Mutations in an antibody Fv designed against a metal-binding protein

The target was a metal-binding protein from Alphaproteobacteria. Its site spanned helices and loops, presenting a group of cysteines, several glycines and methionines, an aspartate, and a patch formed by a tyrosine and a proline.

Target sequence: MMSKRTTFLAGALALLSTTAMAAETVEMFSTSGCGCCIGWMKHLEEAGFEVSNENLAMADLYAKKTGAGLKPGQTSCHTGFVGGYVVEGHVPAAEVKRLLTEKPNAIGLAVPDMPAGSPGMGTSDEPYEVLLVARDGTSTVFARYPK

Starting Fv sequence: VH: EVQLQQSGPELVKPGASVKMSCKASGYKFTFFGMHWVKQKPGQGLEWIGYIAQYDDETKYNEKFKGKATLTSDKSSSTAYMELSSLTSEDSAVYYCARDIYLDYWGQGTLVTVSA VL: DIVMTQSPATLSVTPGDRVSLSCRASQSVIILVHWYRQKSHESPRLLIKYAEVLYSGIPSRFSGSGSGSDFTLSINSVEPEDVGVYYCQNALEDPLTFGSGTKLEIK

Predicted starting complex, target first:
Amino acid sequence: MMSKRTTFLAGALALLSTTAMAAETVEMFSTSGCGCCIGWMKHLEEAGFEVSNENLAMADLYAKKTGAGLKPGQTSCHTGFVGGYVVEGHVPAAEVKRLLTEKPNAIGLAVPDMPAGSPGMGTSDEPYEVLLVARDGTSTVFARYPK
Amino acid sequence: EVQLQQSGPELVKPGASVKMSCKASGYKFTFFGMHWVKQKPGQGLEWIGYIAQYDDETKYNEKFKGKATLTSDKSSSTAYMELSSLTSEDSAVYYCARDIYLDYWGQGTLVTVSA
Amino acid sequence: DIVMTQSPATLSVTPGDRVSLSCRASQSVIILVHWYRQKSHESPRLLIKYAEVLYSGIPSRFSGSGSGSDFTLSINSVEPEDVGVYYCQNALEDPLTFGSGTKLEIK
Repeated sequence: MMSKRTTFLAGALALLSTTAMAAETVEMFSTSGCGCCIGWMKHLEEAGFEVSNENLAMADLYAKKTGAGLKPGQTSCHTGFVGGYVVEGHVPAAEVKRLLTEKPNAIGLAVPDMPAGSPGMGTSDEPYEVLLVARDGTSTVFARYPK
Repeated sequence: EVQLQQSGPELVKPGASVKMSCKASGYKFTFFGMHWVKQKPGQGLEWIGYIAQYDDETKYNEKFKGKATLTSDKSSSTAYMELSSLTSEDSAVYYCARDIYLDYWGQGTLVTVSA
Repeated sequence: DIVMTQSPATLSVTPGDRVSLSCRASQSVIILVHWYRQKSHESPRLLIKYAEVLYSGIPSRFSGSGSGSDFTLSINSVEPEDVGVYYCQNALEDPLTFGSGTKLEIK
């Protein structure tokens, strides 16, 4: 094979890994002027994600939420997409990583609203849940915070 | 706790200007924008406009362009509204309210325009 | 501009009654409607967001429903503290617009 003493065999493996390793990109959609959305974006970047942000009019942002299968009580100020999943709101990076590792049969995760103490919202002892949203729109608790 | 504290009542003459304040506490001021809402005595609510303190973007109800000017000061966590060329139609209570779905409101600033 | 039309203008009730307040938008707003209550001499308070989602700290006797252009706020057992003016609000697009309000009062 290889030619040539090239032990480039590693090359083939590395190419595949490099494509998958190009840091997971989270596509975030929000309305203009959303400062807490930027706080969440920074939280994800610190955890190793790449994040893009596109500002939309409210009607178009809401269409992203309904198009993903989210129900009104599952929605927040911003909507993210990563690895074929929706990630709605201020979801902790650890739970996004867990989602991408476990790959459940679901549409994604949601943290409804903007709970105080959720990533990008500052510090608080206020409890909140990360929901796993099933394809039929029902949800179960994926994680509870604070831990 | 989130609080929006507005400046006190203003008694002003026609043709003057007034600048009122809305000081935010209990959250990061730049995380949420600020809306301003007018309520004439005994009447409903009218949206004036909005300022995003994150990047100072403003949006105005067309009815209030040239009448209201929205600004903010990140260092004091305070949003401001200035009303110019006052007439009796400007006599109202003016509220600030936090974006996105107006979950927190200030106590209101009463403006009375009297000759 | 989206016009929000509320009815009735005034609703006089007895404590314990179940009531419904109507809000109609001049065009579809999907479910982007919020509801507020304003007590006498107070600022408005958010009750319901996105037509049907109860805001944190609001008693469960309040509920919202509707989509498109027709929306309803319901109180399943009115309490004396519920007196005030109720406003619906277009949240779809600028300018944000409020209905003229429904005044809820106790007989």

All structures and binding effects described here were predicted by computation, and none was measured in an experiment. Residues are numbered sequentially along each chain, not by an antibody numbering scheme. Binder residues are marked heavy or light.

In the starting model, heavy F31 lay against target C36, G120 and M121, while heavy F32 covered target M114 and M121 and heavy I100 met target C77. Heavy E57 hydrogen-bonded to target S32. Target D113 took a hydrogen bond from heavy Y101 and formed a salt bridge with light K49. Light I30, I31 and L32 gathered around target Y62, and light I31, E52 and V53 around target P72. Each round made one mutation in the best design so far and was compared with that design.

1. Light E52D, in CDR-L2, gave a predicted loss. The glutamate had rested against target P72, whereas the aspartate made no lasting contact with the target. Aspartate keeps the charge but is one methylene shorter, so it probably lacked the reach to meet the proline ring. The starting design was retained.

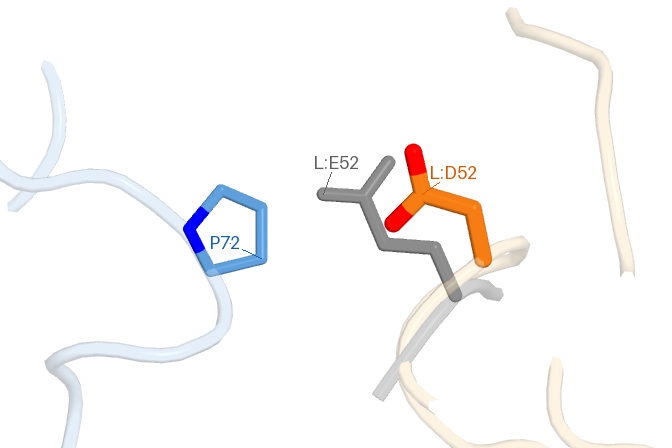
Light E52D beside target P72, with the old side chain in gray, the new one in orange and the target in blue. Here and below, any dashes link polar atoms that lie close in one sampled model; the text counts only contacts that most of the models share.

2. Heavy E57F, in CDR-H2, produced a large predicted loss and was discarded. The glutamate's hydrogen bond to target S32 gave way to a glancing contact, and light E52 also lost its contact with target P72. A phenyl ring cannot replace a carboxylate as a partner for serine, and its bulk may also have disturbed how the Fv sat.

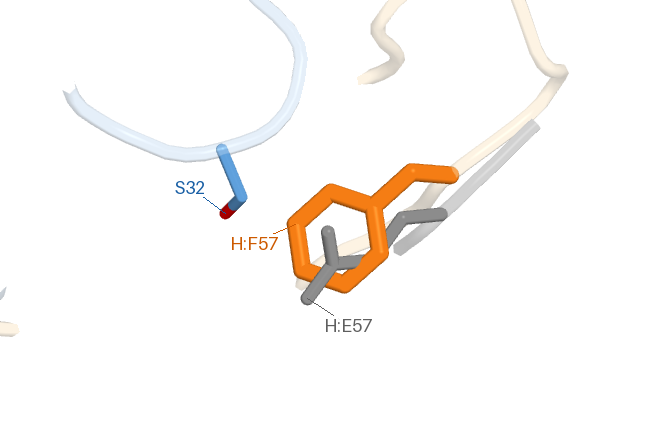
Heavy E57F with target S32.

3. A predicted loss followed heavy Y101D in CDR-H3, so the tyrosine stayed. It had hydrogen-bonded to target D113 and leaned on target M114. The aspartate did neither and put a negative charge close to target D113, which probably repelled it. Next door, heavy I100 exchanged its contact with target C77 for one with target M58.

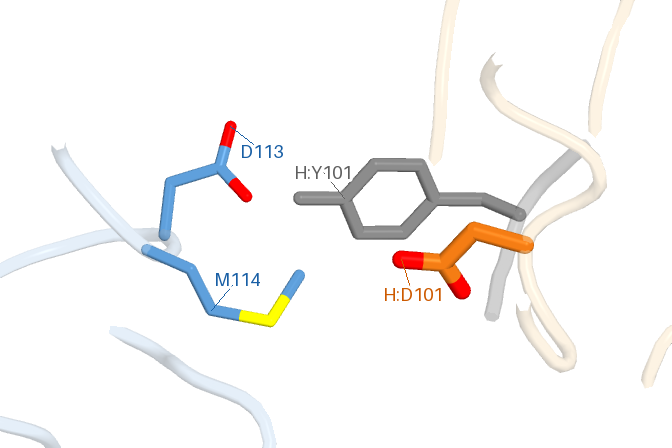
Heavy Y101D with target D113 and M114.

4. Light I30N, in CDR-L1, left predicted binding about the same. The isoleucine had lain against target Y62, and the polar asparagine only grazed it. This particular hydrophobic contact therefore seemed to contribute little. The starting design remained the best so far.

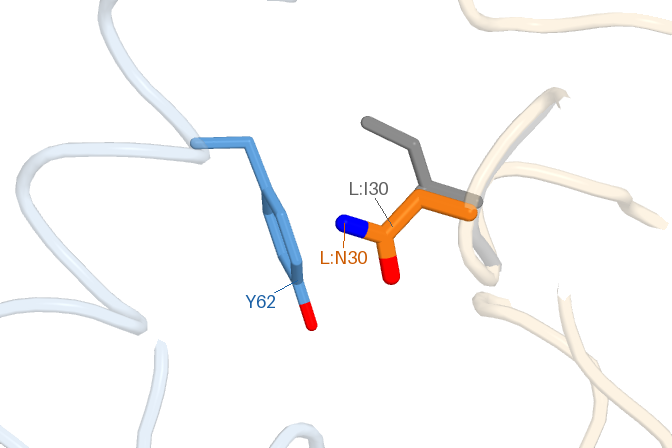
Light I30N beside target Y62.

5. Heavy I100F, in CDR-H3, brought a predicted gain and was carried forward. Where isoleucine had reached only target C77, phenylalanine kept that contact and extended to target C34 and M114. Aromatic rings often pack well against the polarizable sulfur of cysteine and methionine, and the larger side chain plausibly filled this part of the site more completely.

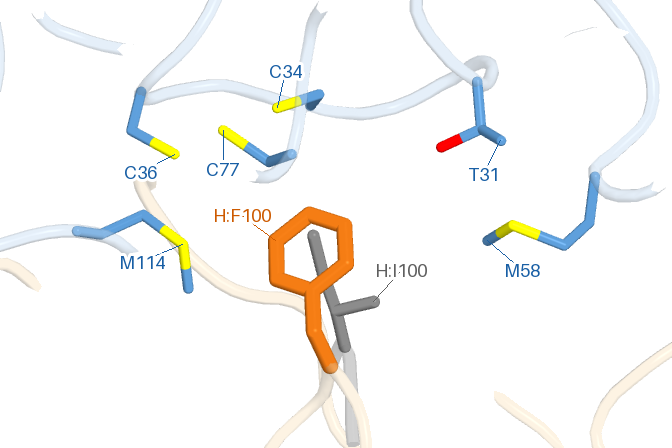
Heavy I100F among target T31, C34, C36, M58, C77 and M114.

6. Light E52F resulted in a predicted loss and was not kept. Phenylalanine sat against target P72 just as glutamate had, so the contacts did not explain the difference. Taken with round 1, this suggested that neither a negative charge nor contact with the proline was enough alone to match glutamate.

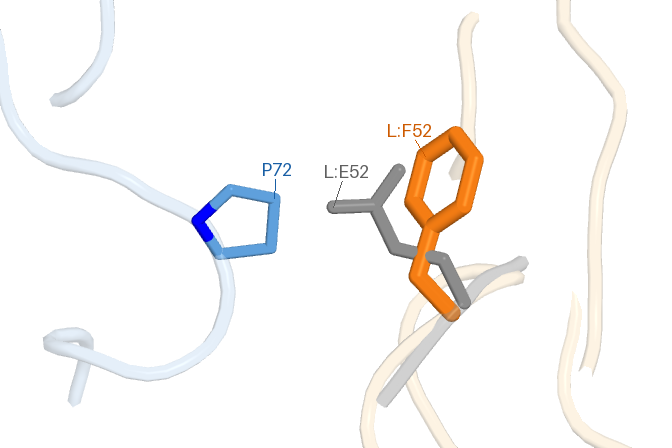
Light E52F beside target P72.

7. With light I31V, in CDR-L1, the prediction was essentially unchanged. Isoleucine had spanned target Y62 and P72, while the shorter valine met only the tyrosine. The reach from this position to the proline appeared dispensable, but with nothing gained the isoleucine was retained.

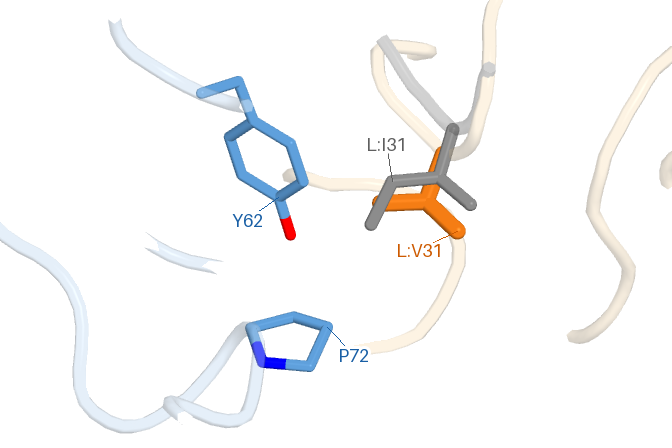
Light I31V with target Y62 and P72.

8. Light L32S, in the same loop, caused a large predicted loss and was rejected. Leucine had nestled against target Y62, which serine scarcely reached; elsewhere, heavy F31 picked up a contact with target G35. The small polar side chain probably left the tyrosine ring without an important hydrophobic partner. Loosening the contact with the same tyrosine from light position 30 had been tolerated, so its partners did not seem to matter equally.

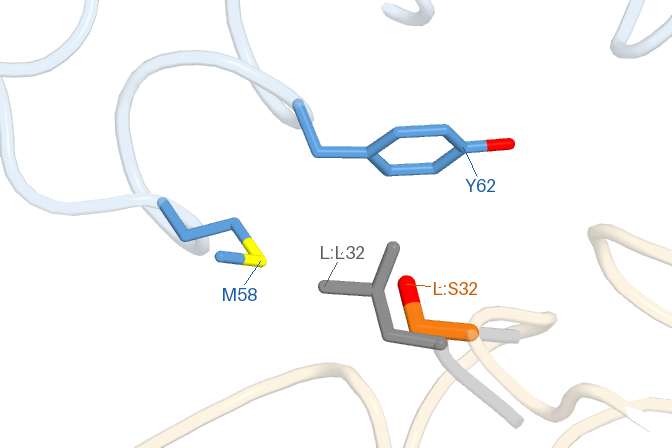
Light L32S with target M58 and Y62.

9. Heavy F31N, in CDR-H1, yielded a predicted gain and joined heavy I100F in the best design so far. Phenylalanine had lain across target C36, G120 and M121. Asparagine gave up the methionine but stayed against target C36 and hydrogen-bonded to the backbone of target G120. It also made a backbone-to-backbone hydrogen bond with target C36, seen in the starting model but absent just before this mutation. Glycine leaves its backbone accessible, which may be why a compact polar side chain suited this spot better than a large ring.

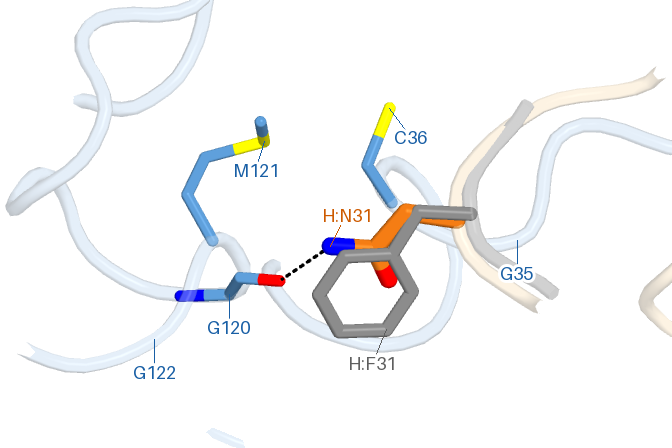
Heavy F31N with target G35, C36, G120, M121 and G122.

10. Light L32S, now tried in the design carrying heavy N31, gave a predicted loss. This time the serine had no stable contact with the target. Light Y50 came into contact with target Y62, but apparently could not make up for the missing leucine, which was again retained.

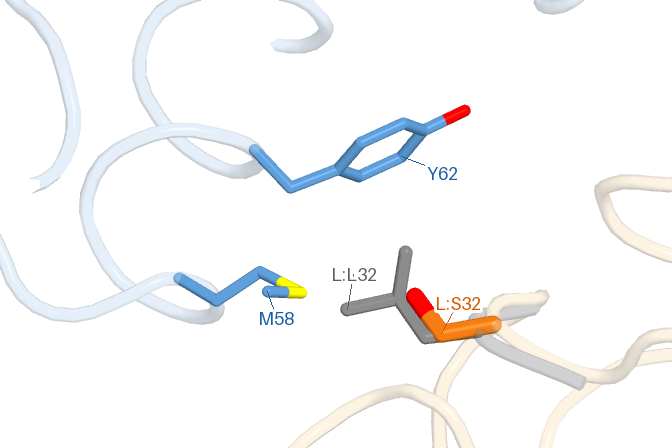
Light L32S shown with target M58 and Y62.

11. Light L92Y, in CDR-L3, made no appreciable difference to predicted binding and was not adopted. Both side chains rested on target A59, and light Y50 again gained a contact with target Y62. An alanine offers little surface, so the larger ring may have had nothing more to cover.

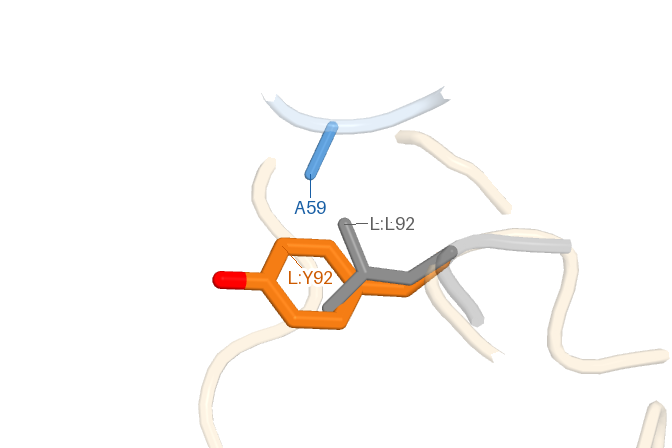
Light L92Y beside target A59.

12. Predicted binding held level after heavy Y54I in CDR-H2. Tyrosine had contacted target G35 and I38, whereas isoleucine contacted target G33 and G35. One patch of packing seemed to have been traded for another of similar value, and the tyrosine stayed.

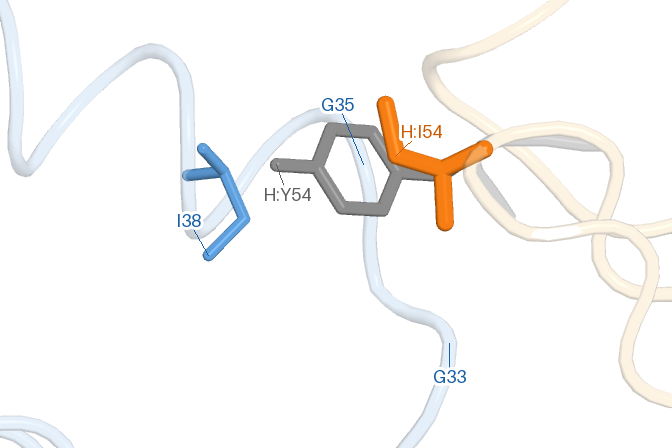
Heavy Y54I with target G33, G35 and I38.

13. Light V33L, in CDR-L1, was neutral in the prediction and was set aside. Neither valine nor leucine made a persistent contact with the target, consistent with a conservative change that did not bear directly on the interface.

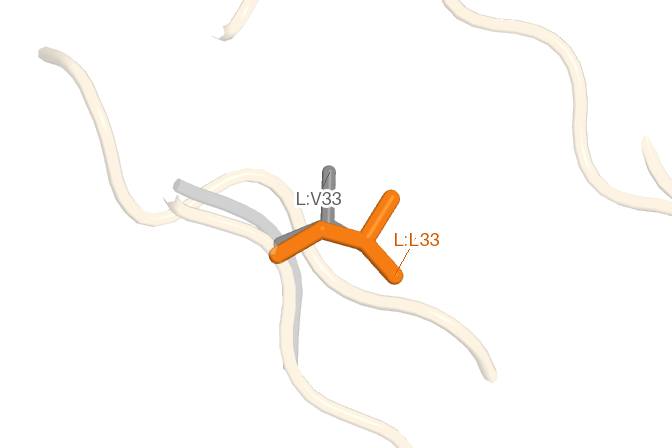
Light V33L, with no target residue near enough to be drawn.

14. Heavy N31S gave neither a predicted gain nor a loss, and asparagine was kept. Serine reproduced the packing and backbone-to-backbone hydrogen bond with target C36, as well as the hydrogen bond to the backbone of target G120. This supported the inference that the position favored a small hydrogen-bonding side chain, with no special need for an amide.

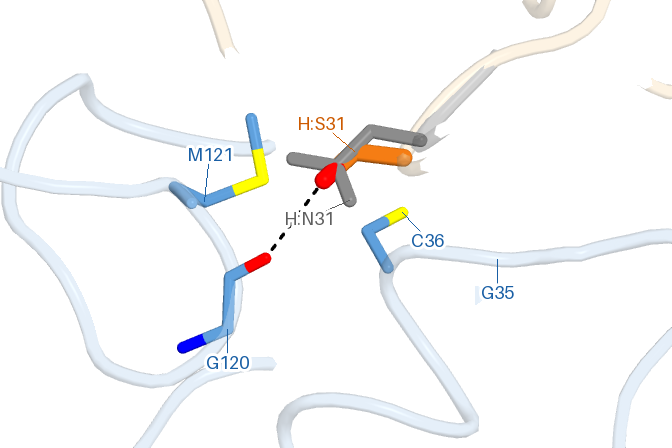
Heavy N31S with target G35, C36, G120 and M121.

15. Light V29I, in CDR-L1, had little predicted effect. The position did not steadily engage the target before or after, so the extra carbon had no evident partner there. Valine remained.

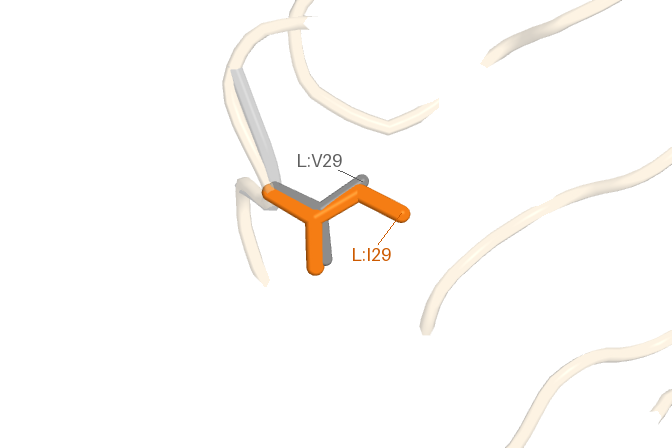
Light V29I, with no target residue close enough to appear.

16. After heavy F32L, in CDR-H1, predicted binding was much as before. Phenylalanine had covered target M114 and M121, while leucine only brushed these and target C36. The contacts did not show why the looser packing carried no clear cost. Phenylalanine was retained.

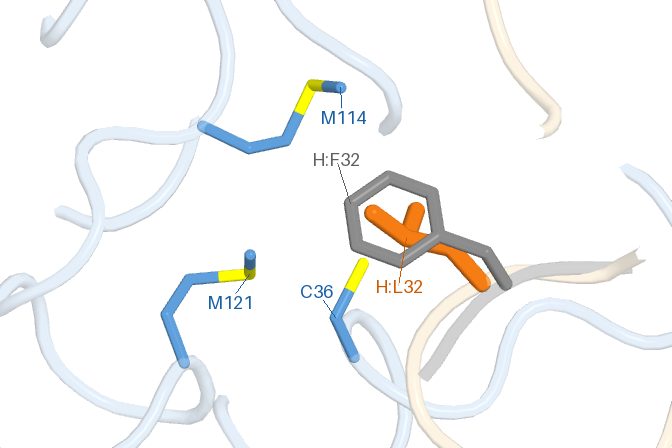
Heavy F32L with target C36, M114 and M121.

17. Heavy K28T, also in CDR-H1, left the prediction about even and was not carried forward. Lysine had made no sustained contact, and threonine merely skimmed target M121. Neither the positive charge nor that faint contact appeared to matter much at the rim of the site.

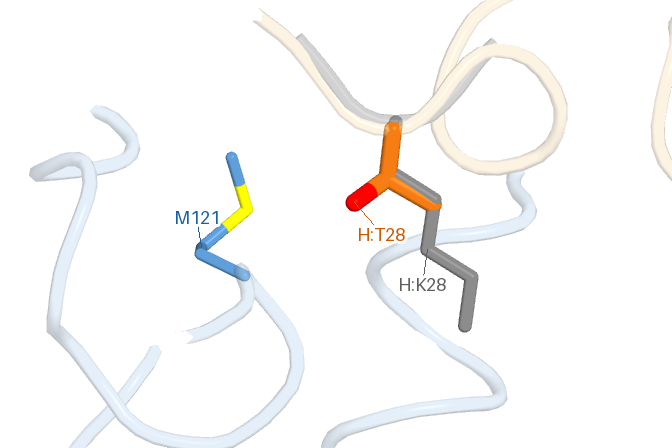
Heavy K28T beside target M121.

The best design overall was the one from round 9, carrying heavy I100F and heavy F31N. It showed a large predicted gain over the start, and its interface was modelled with confidence.

Final Fv sequence: VH: EVQLQQSGPELVKPGASVKMSCKASGYKFTNFGMHWVKQKPGQGLEWIGYIAQYDDETKYNEKFKGKATLTSDKSSSTAYMELSSLTSEDSAVYYCARDFYLDYWGQGTLVTVSA VL: DIVMTQSPATLSVTPGDRVSLSCRASQSVIILVHWYRQKSHESPRLLIKYAEVLYSGIPSRFSGSGSGSDFTLSINSVEPEDVGVYYCQNALEDPLTFGSGTKLEIK

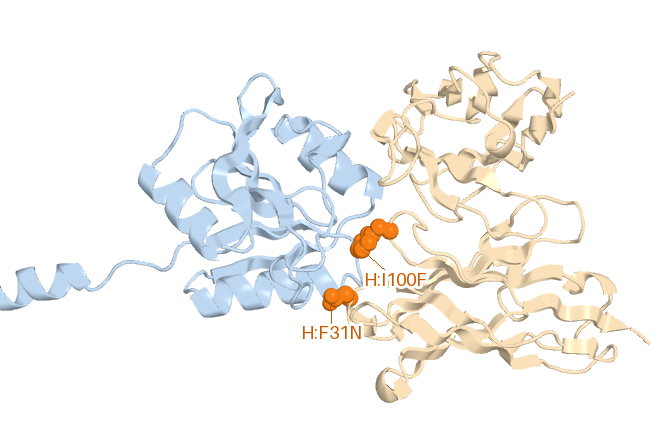
The whole final complex, with the target in pale blue, the binder in pale orange and the side chains of heavy N31 and F100 as orange spheres.

On the heavy chain, the predictions favored matching each side chain to the surface it faced. Position 100 did better with an aromatic ring, which in the final model lay among the sulfur-bearing target residues C34, C36, C77 and M114. Position 31 did better without one, preferring asparagine or serine hydrogen-bonded to the backbone of target G120. The predictions also favored keeping polar partners for polar target residues: heavy E57 for target S32, joined in the final model by heavy K59, and heavy Y101 for target D113, alongside light K49. Neither lysine was tested.

On the light chain, the predictions favored a hydrophobic leucine at position 32 against target Y62, and glutamate over aspartate or phenylalanine at position 52 beside target P72. Light positions 29, 30, 31, 33 and 92 and heavy positions 28, 32 and 54 each tolerated the one substitution tried, without predicted benefit. The changes to avoid were a negative charge next to target D113, a nonpolar ring in place of the hydrogen bond to target S32, and a small polar residue where light L32 covered target Y62.